Student: The target is a peptidylprolyl isomerase from a Bacilli bacterium: MKKIYFFTLIMLILTACNSTTISLVELDELPENVEEKMDQNATLQKINSGEKVSYIVYKSRSDVEGTFEKEGTKLIVKLNESGEGDEEKAHFFRLTKSKDADVEYMEVQINGEPVPFDVIVISGE

The starting design is a 66-residue minibinder: NITVRKQGKGYVIRVPDEAYGNKVIIFIPKPEKIDEVEKQVLEEKDLFSEEQLEEILKALEEIKNQ

The predicted pose of the binder on its target:
Amino acid sequence: MKKIYFFTLIMLILTACNSTTISLVELDELPENVEEKMDQNATLQKINSGEKVSYIVYKSRSDVEGTFEKEGTKLIVKLNESGEGDEEKAHFFRLTKSKDADVEYMEVQINGEPVPFDVIVISGE
Amino acid sequence: NITVRKQGKGYVIRVPDEAYGNKVIIFIPKPEKIDEVEKQVLEEKDLFSEEQLEEILKALEEIKNQ
């Protein structure tokens, strides 16, 4: 009766919340243990931290906004630059994927163009 | 071709690119994490030649058996 609406609403909410199987979050700084593994000379690098978490470091003179899109089992991380300064800055992102995310491939696009990582760091923690 | 260095309680394996590939750096913070690292290496196996992959897996096994 009235409790059926509540279950239906919960199912809708859970479905929307379950879209968090993948998250991309911009950070002001890397965790210390991740920063220690970072290559200081790479422009675009991925640092894996266990099975579910990766960090993306991108150096740019621009402001950088990160989003993502999934096409089948392909995860596309989209970095979009805006503005332009004289100072190159490192931009940090934390990517988290649960087992249920069904991601087999990952691609980074910068302003809509695929760009390969310069360095990939694999770490057991 | 690959290099293996002890670092603190762990190890660092450096896999150079051949000319146009990605440089890969593998950190093993302690020997107990080797199975997790091996799994990640196998998930990223397309980054390596068959020879490089064999060398990496051999190095992991040697570290594990210390």
């Amino acid at each position: 009766m009235k409790k059926i609406y509540f279950f239906t609403l919960i199912m809708l909410i859970l479905t929307a919340c379950n879209s968090t199987t993948i998250s991309l979050v911009e950070l002001d700084e890397l965790p210390e243990n991740v920063e220690e593994k970072m290559d200081q000379n790479a422009t675009l690098q991925k640092i894996n931290s266990g099975e579910k978490v990766s960090y993306i470091v991108y150096k740019s003179r621009s402001d950088v906004e990160g989003t993502f899109e999934k096409e089948g089992t392909k995860l596309i991380v989209k970095l979009n630059e805006s503005g332009e300064g004289d100072e190159e800055k490192a931009h940090f992102f934390r990517l988290t994927k649960s087992k249920d995310a069904d991601v087999e491939y990952m691609e980074v696009q910068i302003n809509g163009e695929p760009v390969p990582f310069d360095v990939i760091v694999i770490s057991g923690e | 071709n690959i290099t293996v260095r002890k670092q603190g309680k762990g190890y660092v394996i450096r896999v150079p690119d051949e000319a146009y590939g990605n440089k890969v750096i593998i950190f093993i913070p302690k020997p107990e994490k080797i199975d997790e690292v091996e799994k990640q290496v196998l998930e990223e196996k397309d980054l390596f030649s068959e020879e490089q992959l064999e060398e990496i897996l051999k190095a992991l096994e040697e570290i594990k058996n210390q």

Where do they meet?

Tutor: The binder's third strand pairs with the target's backbone from D118 to G124, while its first helix lies against target K46, N48, E51, I120 and I122. All structures and outcomes here are computed predictions, not measurements.

Student: Taking the start as the current lead, what is expected of the binder mutations I25->L and I26->G?

Tutor: Binding is likely much impaired, and no reliable pose emerges. I25 pairs with the backbone of target I120 and I122, and I26 rests against I122. Glycine removes that side chain and may loosen the strand, though I25->L could contribute.

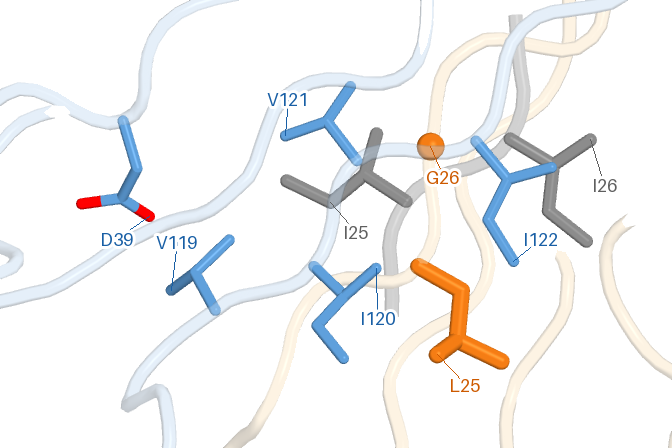
I25->L and I26->G near target V119, I120 and I122, with old side chains gray, new ones orange and target residues blue. Each close-up shows one of several predicted models, with close polar atoms joined by dashes; a bond that most other predictions lack is treated as absent in the text.

Student: What is the expected affinity change for K39->I?

Tutor: None to speak of. This helix lysine forms a salt bridge with target E51, which isoleucine hardly reaches, so the bridge seems dispensable.

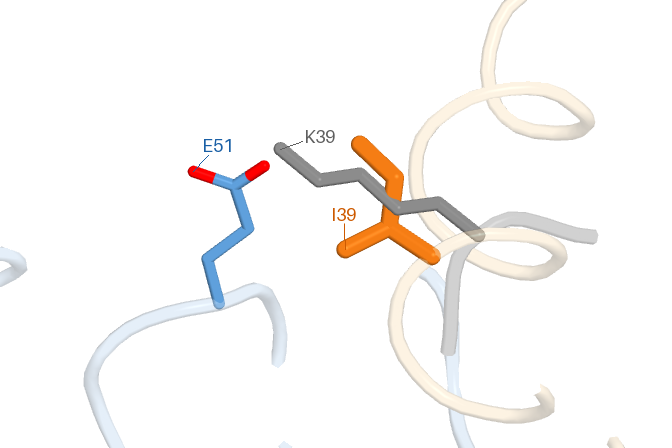
K39->I beside target E51.

Student: Is the N22->Q variant better, worse or the same?

Tutor: Better, by prediction, and it becomes the current lead. The loop residue keeps its hydrogen bond to the target's F117 backbone and its contact with I120. Longer glutamine also packs against F117, which probably explains the gain.

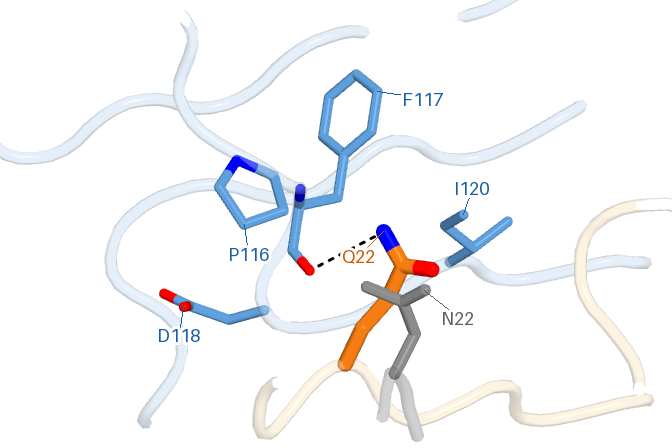
N22->Q near target F117 and I120.

Student: Is K39->E with E44->L an improvement?

Tutor: No, it is a predicted step backward. Position 39 loses hold of target E51 and now shares its charge. Leucine at helix position 44 still touches target I122, but gives up a salt bridge to K46 and a hydrogen bond to N48. Either change could be responsible.

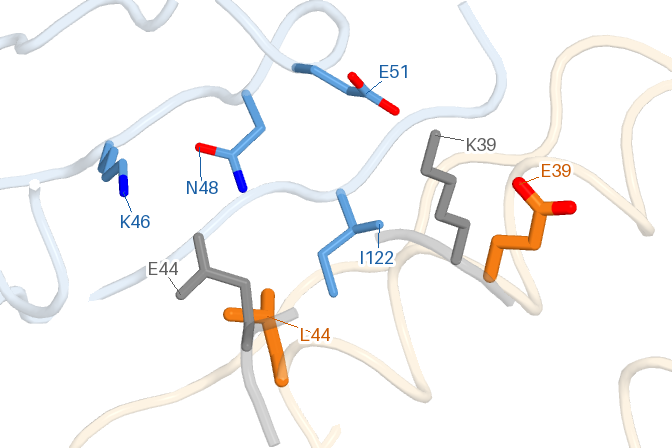
K39->E and E44->L near target K46, N48, E51 and I122.

Student: Weaker or stronger with K23->Y and P29->V?

Tutor: Much weaker, as modelled. K23 pairs with the backbone of target D118 and I120 and touches V119, whereas tyrosine only grazes them. Valine in the loop keeps target E125 but loses G124. Both ends of the strand pairing seem disturbed.

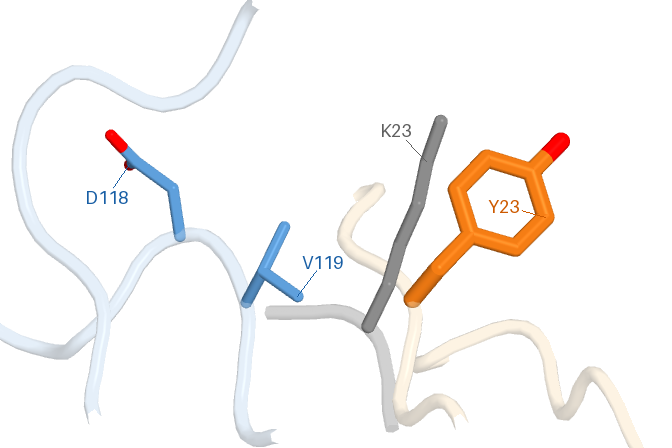
K23->Y near target D118 and V119.

Student: Is binding preserved with Q40->T?

Tutor: No, predicted binding is reduced. Both side chains touch target I122 from the helix, but threonine lacks glutamine's hydrogen bond to the S123 backbone, presumably because it is too short.

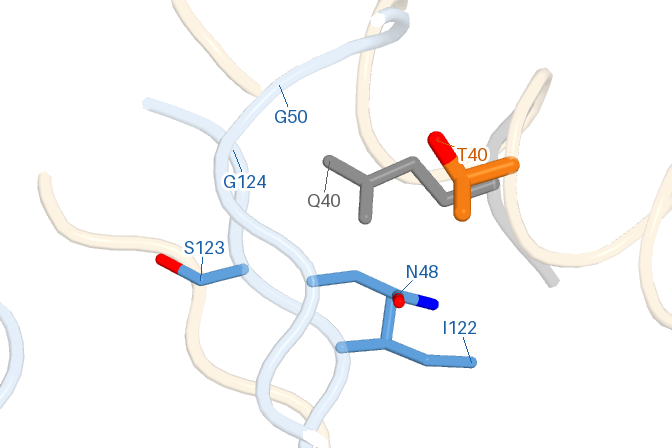
Q40->T near target I122 and S123.

Student: What outcome is expected for F27->D?

Tutor: Likely a large improvement, making it the current lead. Strand residue F27 lies against target K37, V121 and S123. Aspartate keeps the backbone pairing with I122 and G124, and adds a salt bridge to K37 and a hydrogen bond to S123. This spot appears to suit a small polar group better than a ring.

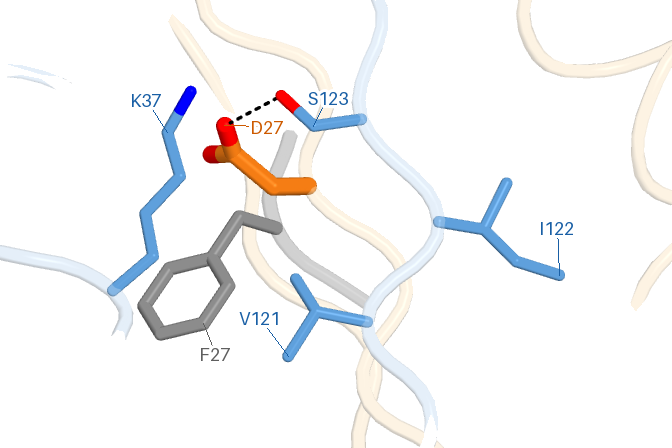
F27->D near target K37, V121 and S123.

Student: How does affinity change with E44->D and D46->S?

Tutor: An increase is expected, and both mutations join the current lead. D44 keeps the bridge to target K46 and hydrogen-bonds to N48, though it leaves I122. Binder D46 has no lasting contact, whereas serine touches target Y105 and hydrogen-bonds to the M106 backbone. Either mutation may help. Binder D27 meanwhile loses its bridge and side-chain hydrogen bond, so those may not be essential.

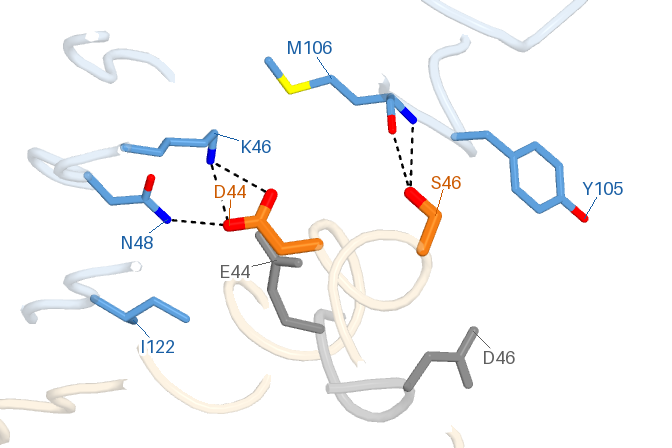
E44->D and D46->S near target K46, N48, Y105 and M106.

Student: Better, worse or the same with K33->F?

Tutor: Much worse, in the prediction. The helix lysine rests against E125, the target's last residue. Phenylalanine touches both G124 and E125, but binder D27 and P29 lose contacts with G124, and D44 loses its bridge. A greasy ring may fit this acidic end poorly.

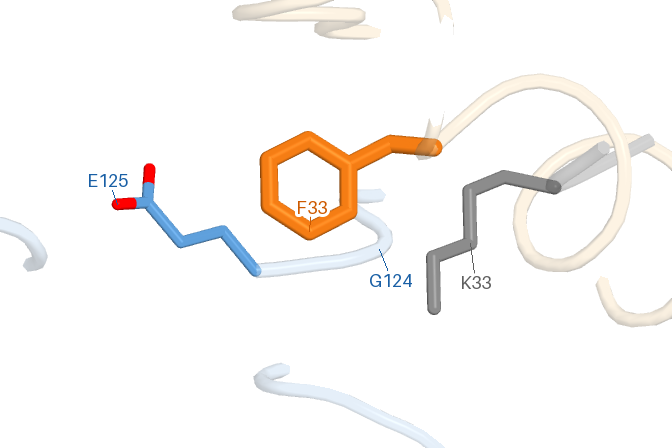
K33->F near target G124 and E125.

Student: Does K39->V improve on the current lead?

Tutor: No, it is predicted to be on par. Valine touches target E51 without a salt bridge, again suggesting that this charge pair adds little.

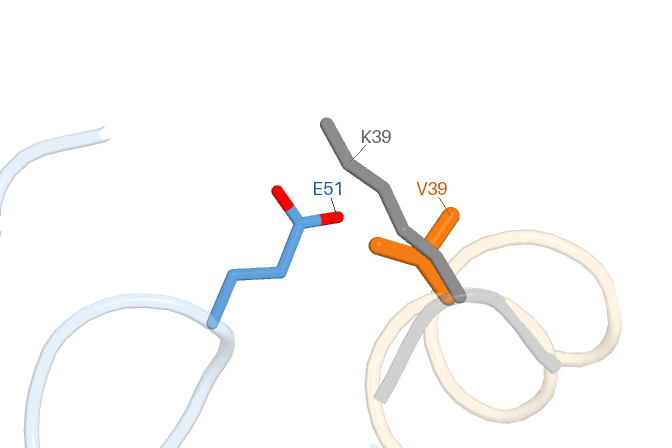
K39->V beside target E51.

Student: Weaker or stronger with K23->H and E36->H?

Tutor: Computed binding is far weaker. H23 keeps the backbone pairing but loses lysine's contact with target V119 and the salt bridge it makes with target D39 in the current lead. Helix position 36 shifts from target E51 to G50 and G124, and binder Q40 loses hydrogen bonds. The lost bridge is plausibly one cause.

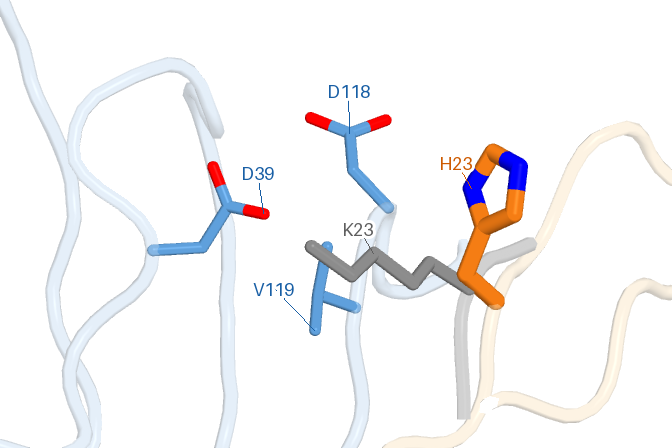
K23->H near target D39, D118 and V119.

Student: Is binding preserved with I26->V and L47->D?

Tutor: No, it is predicted to fall sharply. Valine scarcely reaches target I122. L47, on the helix, nestles among target K46, M106, F117 and I120. Aspartate bridges to K46 and keeps I120 but loses M106 and F117. The new charge pair apparently cannot repay the hydrophobic packing lost across both positions.

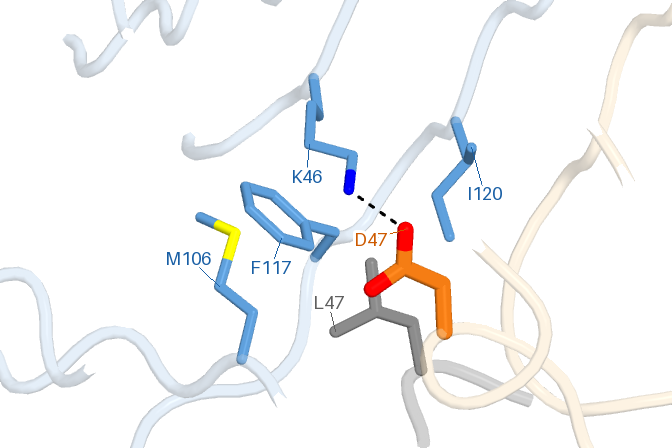
L47->D near target K46, M106, F117 and I120.

Student: What is the expected outcome of K33->L with K45->I?

Tutor: Binding is likely much impaired. Like phenylalanine, L33 touches target G124 and E125 while binder P29 loses G124. K45 only brushes target E104, and isoleucine makes no lasting contact. The resemblance to K33->F points toward position 33, without clearing position 45.

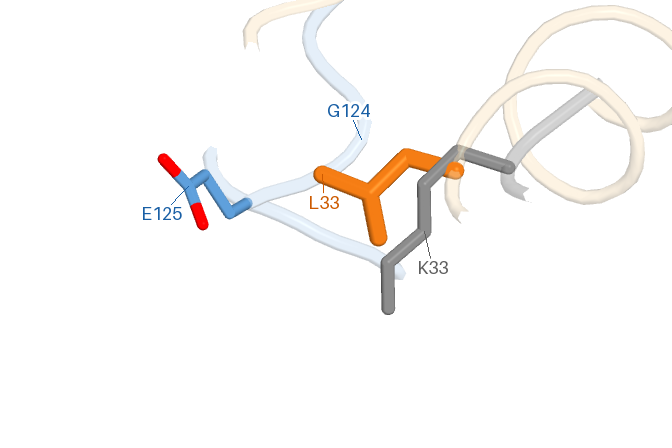
K33->L near target G124 and E125.

Student: What affinity change is expected for K23->L?

Tutor: A large predicted decrease. Backbone pairing survives, but the bridge to target D39 and the contact with V119 disappear. This lone mutation shows that the side chain matters, probably through its charge.

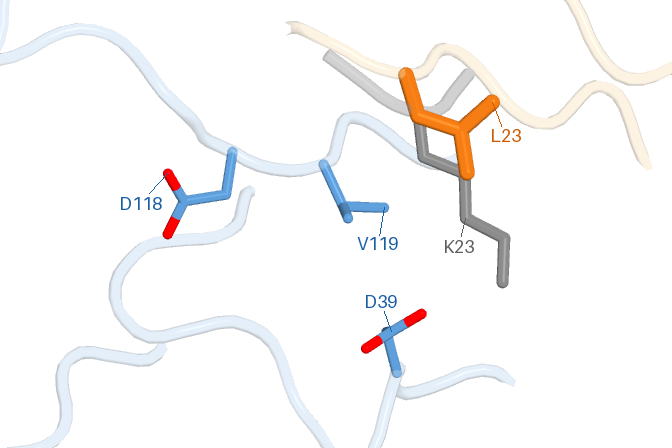
K23->L near target D39, D118 and V119.

Student: Is E36->D with D44->L better, worse or the same?

Tutor: Much worse, as modelled. D36 stays near the like charge of target E51 but no longer packs against it. L44 trades polar bonds with target K46 and N48 for contact with I122. Both variants with leucine here fare worse, suggesting an acid is preferred, though neither isolates it.

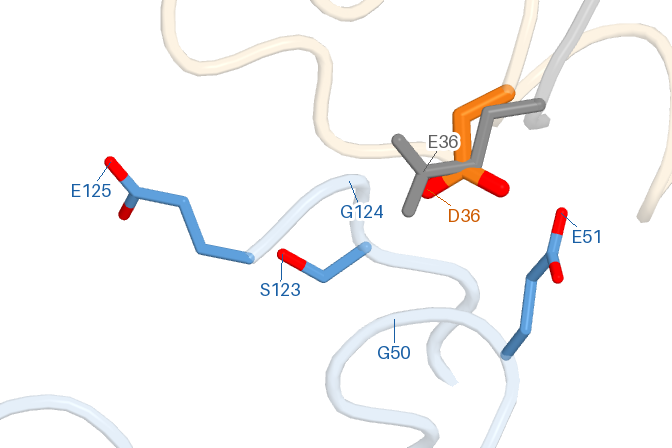
E36->D near target G50, E51 and G124.

Student: Is K33->F with E36->K an improvement?

Tutor: No, it is a big predicted step backward. F33 again lies against target G124 and E125. K36 removes the like-charge pairing with target E51 but forms no bridge and only skims G124. Since K33->F alone also fares far worse, this says little about position 36.

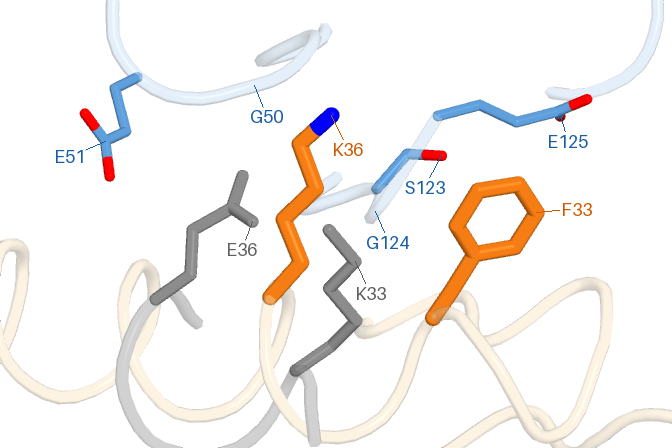
K33->F and E36->K near target E51, G124 and E125.

Student: Weaker or stronger with L47->A?

Tutor: Far weaker, by prediction. Alanine loses target K46, M106 and F117 and hardly reaches I120. With nothing else mutated, leucine's hydrophobic bulk looks central to anchoring the helix.

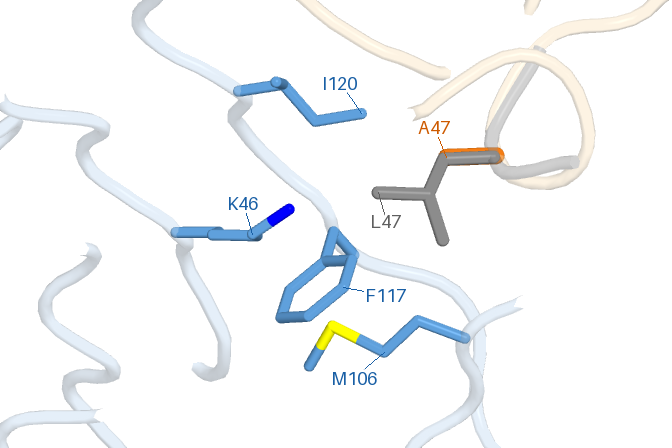
L47->A near target K46, M106, F117 and I120.

Student: Is binding preserved with K23->R?

Tutor: Yes, predicted binding is essentially preserved. Arginine keeps the backbone pairing and the bridge to target D39 while losing V119. That suggests the positive charge matters more than the V119 contact.

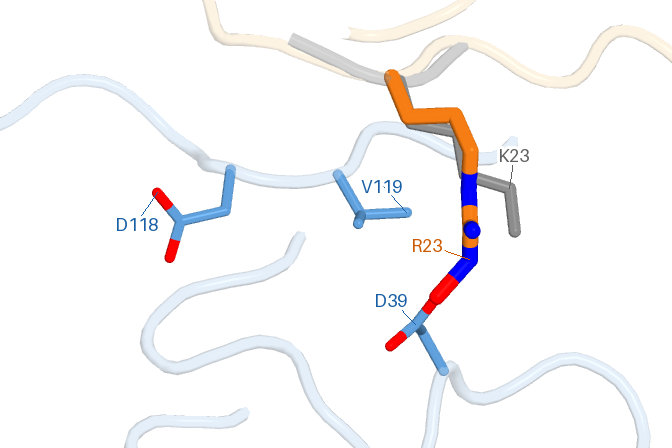
K23->R near target D39, D118 and V119.

Student: What is expected of K23->Y with D27->Y?

Tutor: Binding is likely much impaired. Both keep their backbone pairing, but Y23 loses the bridge to target D39, and Y27 puts a ring back against target K37, V121 and S123. Binder Q22 also loses its hydrogen bond to target F117. Earlier variants make both mutations suspect.

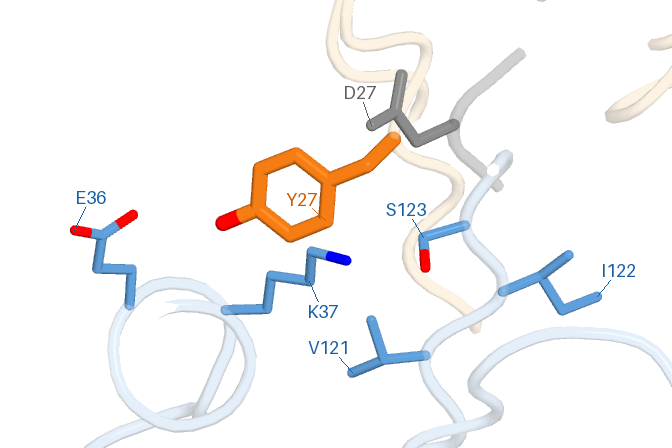
D27->Y near target K37, V121 and S123.

Student: Which design is best overall?

Tutor: The one carrying N22->Q, F27->D, E44->D and D46->S. It has a confidently modelled interface and is predicted to bind far better than the start: NITVRKQGKGYVIRVPDEAYGQKVIIDIPKPEKIDEVEKQVLEDKSLFSEEQLEEILKALEEIKNQ

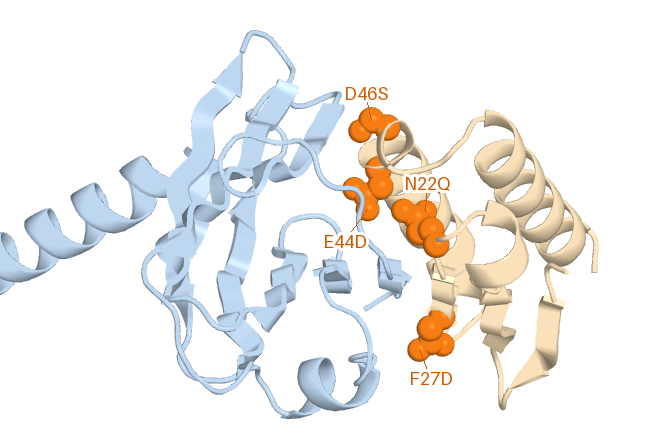
The final complex, with the target pale blue, the binder pale orange and the side chains that differ from the start as orange spheres.

Student: So what does this target want from a binder?

Tutor: The predictions favor a strand whose positions 23, 25 and 27 pair with the target's backbone from D118 to G124. Binder position 23 wants lysine or arginine facing target D39, and 27 does better with aspartate than with a ring. Glutamine suits 22, beside target F117. I26 seems worth keeping against target I122, though it never changes alone.

On the helix, they favor leucine at 47 against target M106, F117 and I120, glutamine at 40 to reach the target's backbone, and lysine at 33 beside target E125. D44 and S46 help as a pair, contacting target K46, N48, Y105 and M106. Binder position 39 tolerates isoleucine or valine, while 36 remains unresolved. The changes to avoid are removing the positive charge at 23, shortening 40 or 47, and placing hydrophobic residues at 33 or, less certainly, 44.